# Variant by variant: an antibody against UPF0125 protein USCGTAYLOR_01621

Target, UPF0125 protein USCGTAYLOR_01621: MEPGGNASVAIRVAYSTREEQVIIELSVPHGTTIQEAIQRSGILNRYPDIDLRRQGVGVFGQARALDYCPRTGDRIEIYRPLVLDPKEARRKRKKSI

Starting antibody, heavy and light variable domains, each numbered sequentially from its first residue: VH: QVQLQESGPGLVKPSETLSLTCAVSGYSIKKNSDWGWIRQPPGKGLEWIGSIFHSGSTYYNPSLKSRVTISVDTSKNQFSLKLSSVTAADTAVYYCAGVVGNKSYLDNWGQGTLVTVSS VL: QSVLTQPPSVSAAPGQKVTISCSGSSSNIGYYPVSWYQQLPGTAPKLLIYDNSKRPSGIPDRFSGSKSGTSATLGITGLQTGDEADYYCGTPDLGGADVFGGGTKLEIK

The two are predicted to dock like this:
Amino acid sequence: MEPGGNASVAIRVAYSTREEQVIIELSVPHGTTIQEAIQRSGILNRYPDIDLRRQGVGVFGQARALDYCPRTGDRIEIYRPLVLDPKEARRKRKKSI
Amino acid sequence: QVQLQESGPGLVKPSETLSLTCAVSGYSIKKNSDWGWIRQPPGKGLEWIGSIFHSGSTYYNPSLKSRVTISVDTSKNQFSLKLSSVTAADTAVYYCAGVVGNKSYLDNWGQGTLVTVSS
Amino acid sequence: QSVLTQPPSVSAAPGQKVTISCSGSSSNIGYYPVSWYQQLPGTAPKLLIYDNSKRPSGIPDRFSGSKSGTSATLGITGLQTGDEADYYCGTPDLGGADVFGGGTKLEIK
């Protein structure tokens, strides 16, 4: 990497629910961590139930720590929680009543 | 400055329910945050009991899950622990703790309260 | 019984340095940043290191942290008698738990 020459990387932040997959494209400064990139994407405002303390993240199917610095072309993936609880499916019917 | 304070009885009889409340000041618990309970038997290490996310989702230690309920009262800005069917093994210092935002650590801890389970 | 493994104790003289190890797995330290907590005698735990290596305001730079793979290390240099405490590593685990090490007692001789 040339000194001082490349200030940004072009990345994507992705999250899937049962209903949709969302991919947000953004440019971040070089040296931005996955945690910062997720915050800058605005995806946590769209999905306030995402809890990075309990959900893993990765790049191209490989798990990464939140302090990993992505590179141009990387797609950061926020994994769903490992949950074996059917109440998520039943909440939709409960709200419609 | 976020501050946490535990309250509840210090003595609980076997087979009864241990009930504790944590008051949160300096932050609204309905905002993006995660709150939880950790205990420490005398002379032993920390054991995570469970947590509640601001959305109401709960996560419990599998070894305690059948006996634990964590709930939130947003109008009082408090969260609580109920641990049913207690025994002497549940004697411990109980801490509430948490984090504001999506962070991978616990930066706010209460002072702890000793709960003794004794006949 | 603890999910993360720490040595039960370490000791050193004032002014020396120690390291405290914390060993976990791909579902915890391998996924999430590690935190360290200091518990002085008779007090609640206090955040000492977060995000593997960062210090909260008020924590001197003689406390350091690092992570490699599924292991983390707390370093303390320039040991002082006030550093005598129990030290715990912690991190989330996939599946929603918070997990801790068993704690390391630091003794200053």

Structures and binding outcomes here are all computed from models; no experiment has tested them.

## Light D51S

For binding to the target, is the light-chain D51S variant an upgrade or a downgrade?

A downgrade, by prediction. D51 sits in CDR-L2, where in the starting design it only grazes the target's Q35. Serine is smaller and uncharged, and with it the model no longer settles on a trustworthy placement against the target. So slight a contact doesn't explain the loss. The starting design remains the baseline.

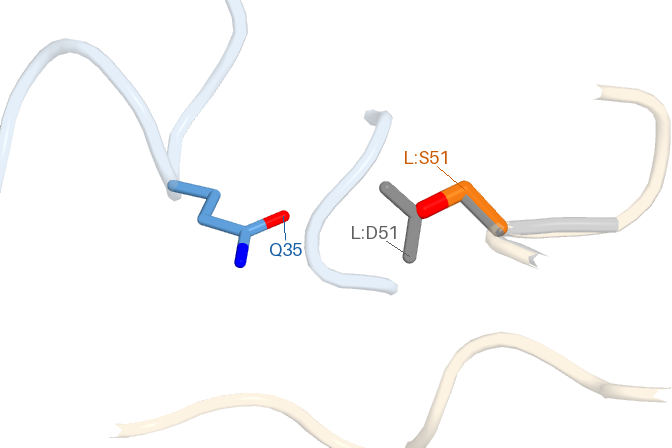
Light D51S laid onto the earlier design's pose, with the old side chain in gray, the new one in orange and target residue Q35 in blue. Throughout, dashed lines are the polar contacts of just the one model drawn; the discussion ignores those that don't recur across predictions.

## Light D98H

Give me a call on light D98H: keep, cut, or indifferent?

Cut; predicted binding worsens. D98, in CDR-L3, forms salt bridges with two target arginines, R53 and R54. With histidine there, the modeled complex loses its well-defined pose. The likely reason is charge: aspartate is negative and suits a pair of arginines, while histidine is neutral or positive. The baseline keeps D98.

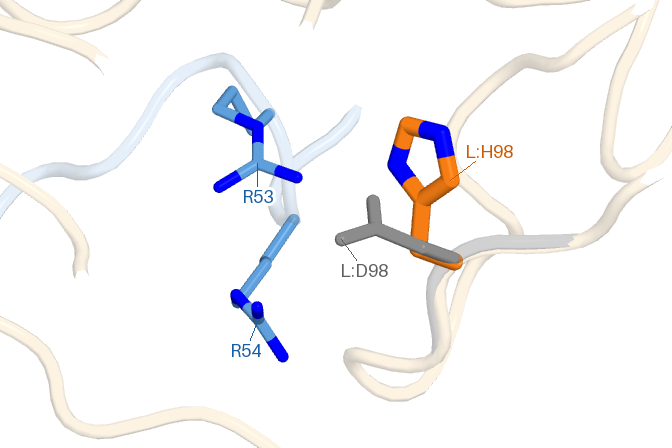
Light D98H laid onto the earlier design's pose, with target residues R53 and R54.

## Heavy S51W

Describe the predicted binding consequence of the heavy-chain S51W variant.

Decline. S51 is a small CDR-H2 residue that hydrogen-bonds to the target's R54. Tryptophan replaces it with a much larger, mostly apolar side chain, and the prediction offers no reliable arrangement of the interface. The bulk may simply be too much for a spot that serine fills, though without a dependable pose that stays an inference. The baseline is still the starting design.

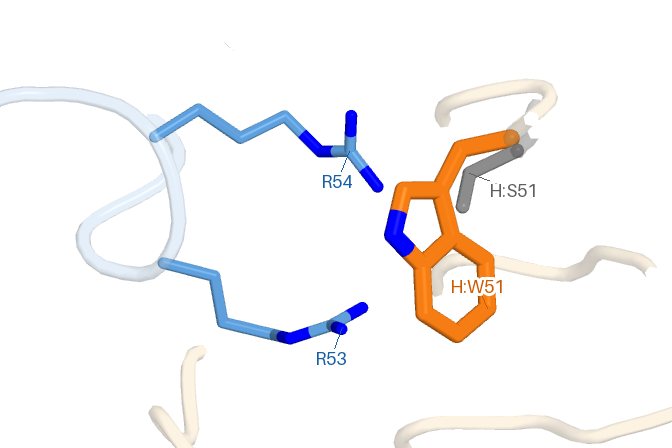
Heavy S51W laid onto the earlier design's pose, with target residues R53 and R54.

## Light P33L

Is predicted binding better after light P33L, or not?

Better, yes, and by a large margin. P33 lies in CDR-L1 and packs against the target's L66. The leucine that replaces it packs against Q35 and D67 instead. Nearby, light Y31 now packs on A65 and light K67 on D67, while heavy N102 gives up its backbone hydrogen bond to Q35 and its packing on D51. Leucine's longer, more flexible apolar side chain probably helps it reach across this patch. P33L is carried forward, and the baseline now has L33.

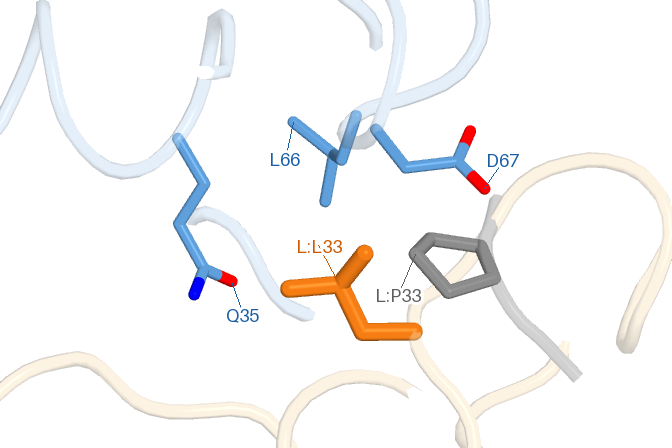
Light P33L, with target residues Q35, L66 and D67.

## Light D93S

Is the light D93S variant an upgrade or a downgrade for binding to the target?

Neither; the model calls it a sideways move. D93, in CDR-L3, barely meets the target's R53, and serine at the same position does no more. An acid near an arginine sounds useful, but here the contact is probably too slight for its charge to matter. Contacts shift elsewhere: heavy D34 gains a salt bridge with R54, while light L33 loses its packing on Q35 and light Y31 its packing on A65. The baseline keeps D93.

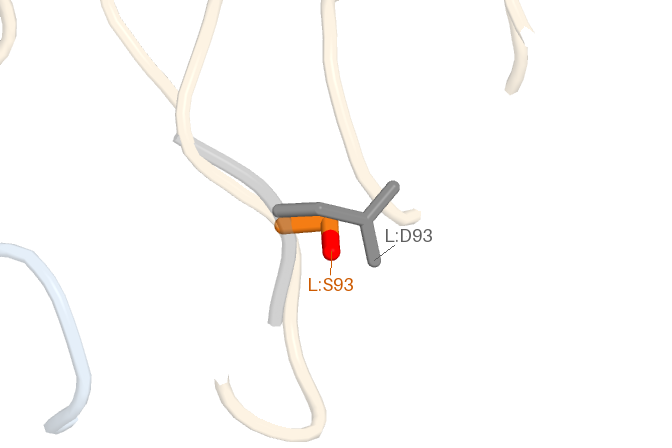
Light D93S, where no target residue is close enough to be drawn.

## Heavy Y59F and S104Y

What's the call on the heavy Y59F and S104Y variant: keep, cut, or indifferent?

Indifferent; predicted binding is flat. Y59, in CDR-H2, packs on the target's R54, and phenylalanine does the same while also touching P86. S104, in CDR-H3, has only marginal contact with Q35 and R53; tyrosine there packs on Q35, L52, R53 and L66. Yet the whole pose shifts, and heavy K103 loses its backbone hydrogen bond to R53. That loss may offset the added packing, but with two mutations made together, neither effect can be isolated. The baseline stays put.

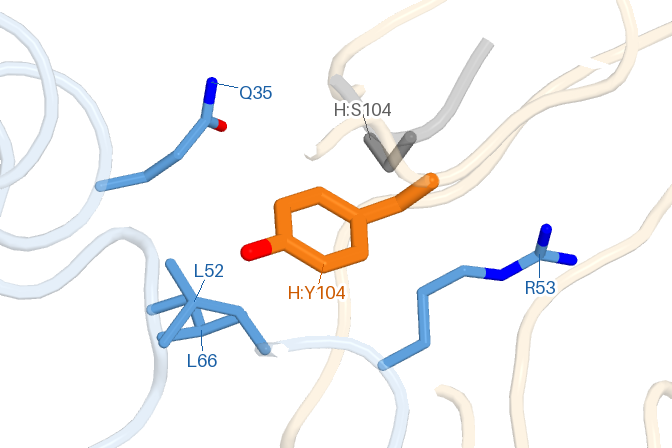
Heavy S104Y, with target residues Q35, L52, R53 and L66.

## Light L33S and D51H

What do the light L33S and D51H mutations do to predicted binding?

Decline, and a steep one. L33 is the CDR-L1 leucine packing on the target's Q35 and D67. D51, in CDR-L2, sits near E36, where two negative charges face each other. With serine and histidine in their places, the model finds no pose worth trusting. Serine is too small and polar to replace leucine's packing, which may be part of the problem, but the variant doesn't separate the two mutations. Relieving the clash of charges at D51 isn't enough to rescue it. The baseline retains both L33 and D51.

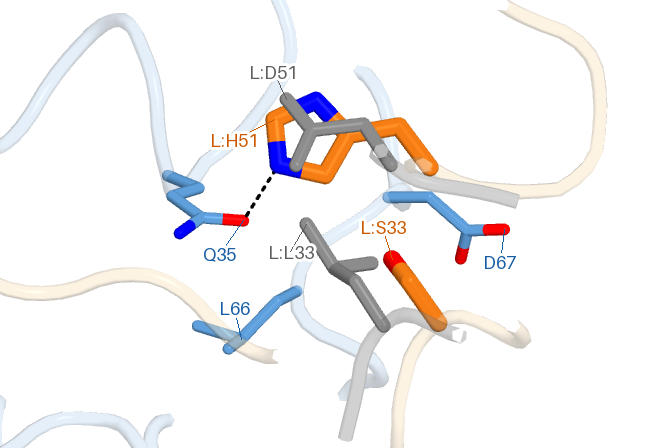
Light L33S and D51H, with target residues Q35, L66 and D67.

## Heavy N102R

Is binding predicted to be better after heavy N102R, or not?

Not better; essentially unchanged. N102, in CDR-H3, packs on the target's L44 and L52, and its side chain hydrogen-bonds to the backbone of I50 and L52. Arginine still packs on L44 but adds P48 in place of L52, and its side chain bonds to the backbone of L44, P48 and I50. The pose shifts too. One set of polar and packing contacts seems to be exchanged for another of similar worth. The baseline keeps N102.

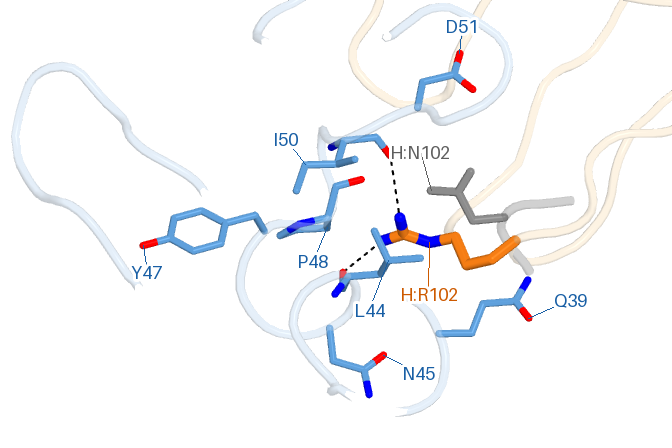
Heavy N102R, with target residues Q39, L44, N45, Y47, P48, I50 and D51.

## Heavy S104I

For binding to the target, is heavy S104I an upgrade or a downgrade?

An upgrade, the model predicts. S104 in CDR-H3 hardly contacts the target's Q35 and R53. Isoleucine packs on L52, R53 and L66, and its backbone hydrogen-bonds to R53. Heavy D34 also gains a salt bridge with R54, while K103 drops its own backbone bond to R53. An apolar side chain plausibly suits the two leucines, L52 and L66. Contact alone is no guarantee, though, since S104Y packed on both of them, alongside Y59F, without a predicted gain. S104I joins the baseline.

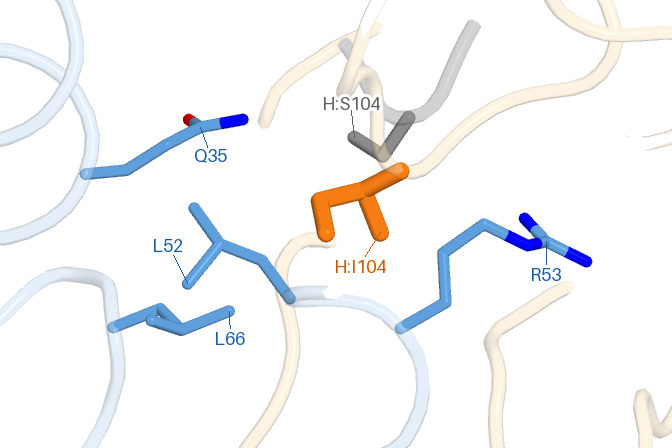
Heavy S104I, with target residues Q35, L52, R53 and L66.

## Light S26Q

Would you keep light S26Q, cut it, or shrug?

Shrug; predicted binding is flat. S26 is in CDR-L1 but has no lasting contact with the target, and neither does the longer glutamine. A polar swap away from the interface gives little reason to expect a change. The baseline keeps S26.

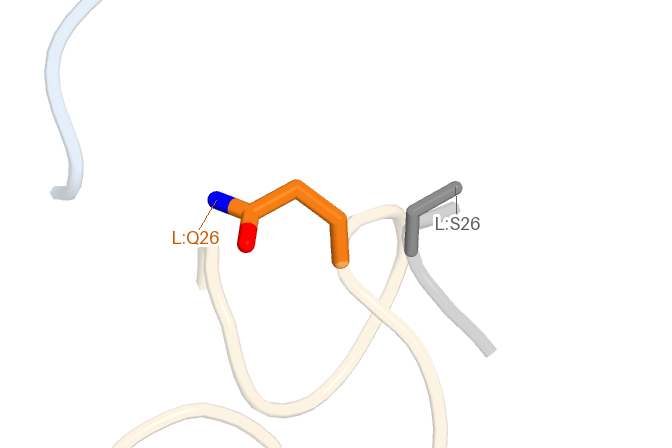
Light S26Q, where no target residue is close enough to be drawn.

## Light Y31E

Describe the predicted binding consequence of light Y31E.

Decline, and a severe one. Y31, in CDR-L1, packs on the target's R64 and A65. Its side chain hydrogen-bonds to the backbone of V57, and its own backbone pairs with that of L66. Put glutamate there and the predicted complex no longer holds a confident arrangement. Glutamate could in principle attract R64, so the more likely trouble is the loss of a broad aromatic surface. The baseline keeps Y31.

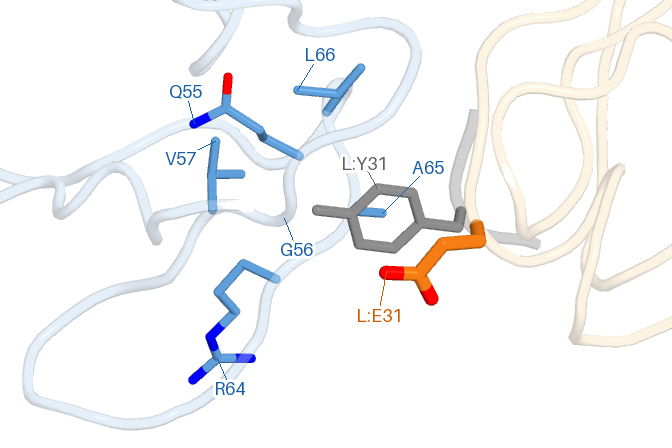
Light Y31E laid onto the earlier design's pose, with target residues Q55, G56, V57, R64, A65 and L66.

## Heavy N102P and L106I

Is binding better after heavy N102P and L106I, or not, according to the model?

Better, yes. N102 packs on the target's L44 and its side chain hydrogen-bonds to the backbone of I50 and L52; proline keeps only the packing on L44. L106, also in CDR-H3, barely reaches R53, and isoleucine makes no steady contact at all. On paper the variant loses contacts, so they don't explain the gain, and the credit can't be divided between the two mutations. Both are carried into the baseline.

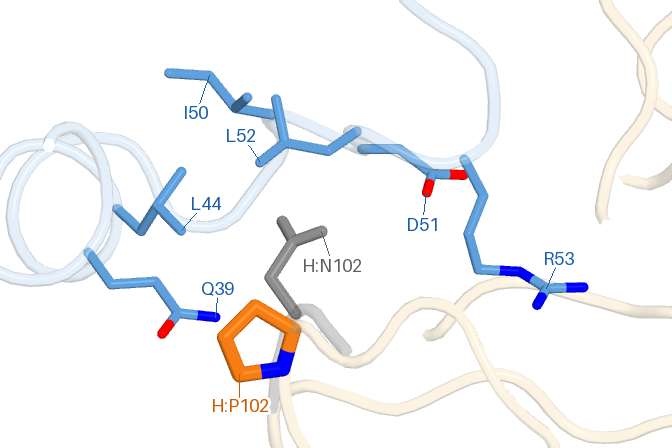
Heavy N102P, with target residues Q39, L44, I50, D51, L52 and R53.

## Light Y31F

Is light Y31F an upgrade or a downgrade for binding to the target?

Neither; predicted binding holds level. Phenylalanine is tyrosine without the hydroxyl. It keeps the packing on the target's G56, R64 and A65 and the backbone pairing with L66, but loses the side-chain hydrogen bond to the backbone of V57. That suggests the aromatic ring matters more here than the hydroxyl. The baseline stays with Y31.

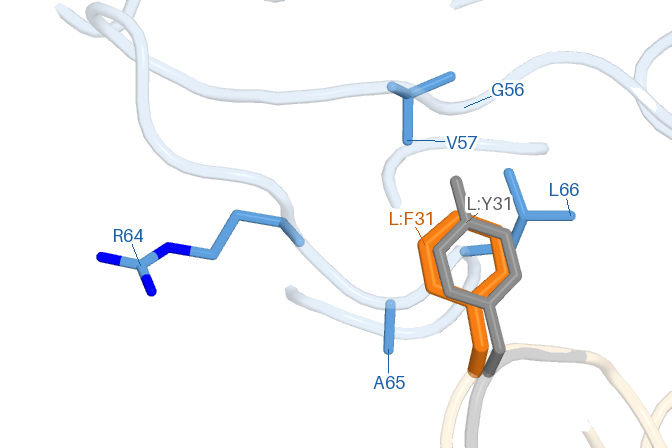
Light Y31F, with target residues G56, V57, R64, A65 and L66.

## Heavy Y59D and light Y31G

Keep, cut, or indifferent: what's the call on heavy Y59D with light Y31G?

Cut; predicted binding worsens greatly. D59 trades tyrosine's packing on the target's R54 for a salt bridge to the same residue. G31 has no side chain, so only the backbone pairing with L66 survives. The pose moves, and heavy D34 and S51 both lose their contacts with R54. Losing the ring at light 31 fits the poor result, but the pair can't tell us how much each mutation contributes. The baseline keeps both tyrosines.

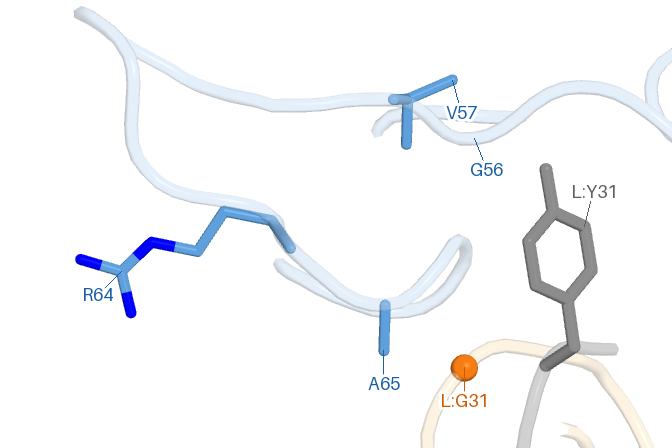
Light Y31G, with target residues G56, V57, R64 and A65.

## Light S26Q and Y32W

What is the predicted consequence of light S26Q and Y32W together?

Improvement. Q26 again makes no steady contact. Y32, in CDR-L1, packs on the target's R53 and L66 and hydrogen-bonds through its side chain to the backbone of R53. Tryptophan gives up that bond but packs on R53, R54, Q55, G56 and L66. Its larger aromatic surface is the likelier source of the gain, since S26Q alone was flat on an earlier baseline. Both mutations are carried forward.

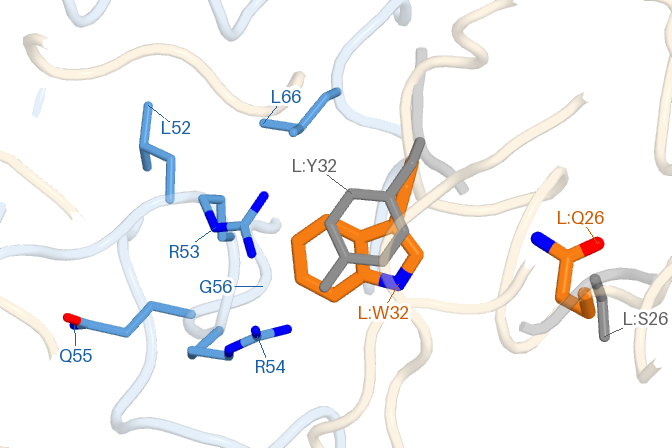
Light S26Q and Y32W, with target residues L52, R53, R54, Q55, G56 and L66.

## The final design

This last baseline is the best design overall, and it is predicted to bind far better than the starting antibody. It carries heavy N102P, S104I and L106I, and light S26Q, Y32W and P33L.

Final antibody, heavy and light variable domains: VH: QVQLQESGPGLVKPSETLSLTCAVSGYSIKKNSDWGWIRQPPGKGLEWIGSIFHSGSTYYNPSLKSRVTISVDTSKNQFSLKLSSVTAADTAVYYCAGVVGPKIYIDNWGQGTLVTVSS VL: QSVLTQPPSVSAAPGQKVTISCSGSQSNIGYWLVSWYQQLPGTAPKLLIYDNSKRPSGIPDRFSGSKSGTSATLGITGLQTGDEADYYCGTPDLGGADVFGGGTKLEIK

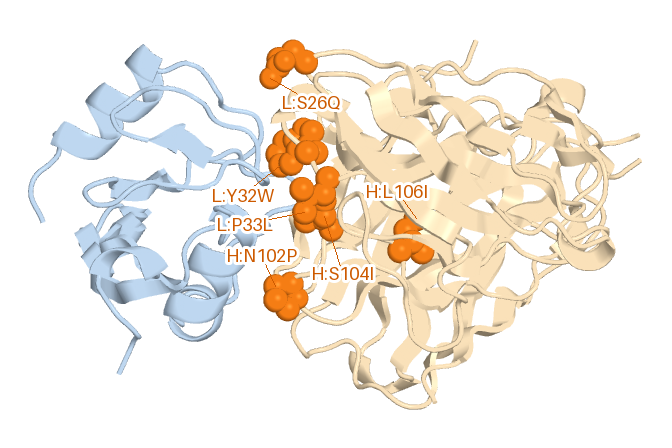
The whole final complex, with the target in pale blue, the antibody in pale orange and the side chains that differ from the start as orange spheres.

## What this target wants from a binder

The predictions favor a binder that answers the target's arginines, R53 and R54, with acid and aromatic surface. Light D98 bridges both arginines, and swapping it for histidine is predicted to hurt. Heavy D34 adds a salt bridge to R53, and heavy S51 a hydrogen bond to R54, at a position where tryptophan fares badly.

CDR-L1 carries much of the rest. Position 31 favors an aromatic ring: phenylalanine matches tyrosine, glutamate fails, and glycine fails in a paired variant. Position 32 appears to favor tryptophan, though that gain came alongside S26Q. Position 33 favors leucine over proline, and serine looks poor there, with the caveat that it was tried only together with D51H.

In CDR-H3, isoleucine at 104 suits the patch around L52 and L66. Proline at 102 came with L106I in a better variant, for reasons the contacts leave open. Light D51 is best left alone, even though its contacts don't say why.

The things to avoid are losing the acid at light 98, losing the ring at light 31, and forcing bulk into heavy 51. New contacts alone are not a promise of better predicted binding, as heavy N102R shows.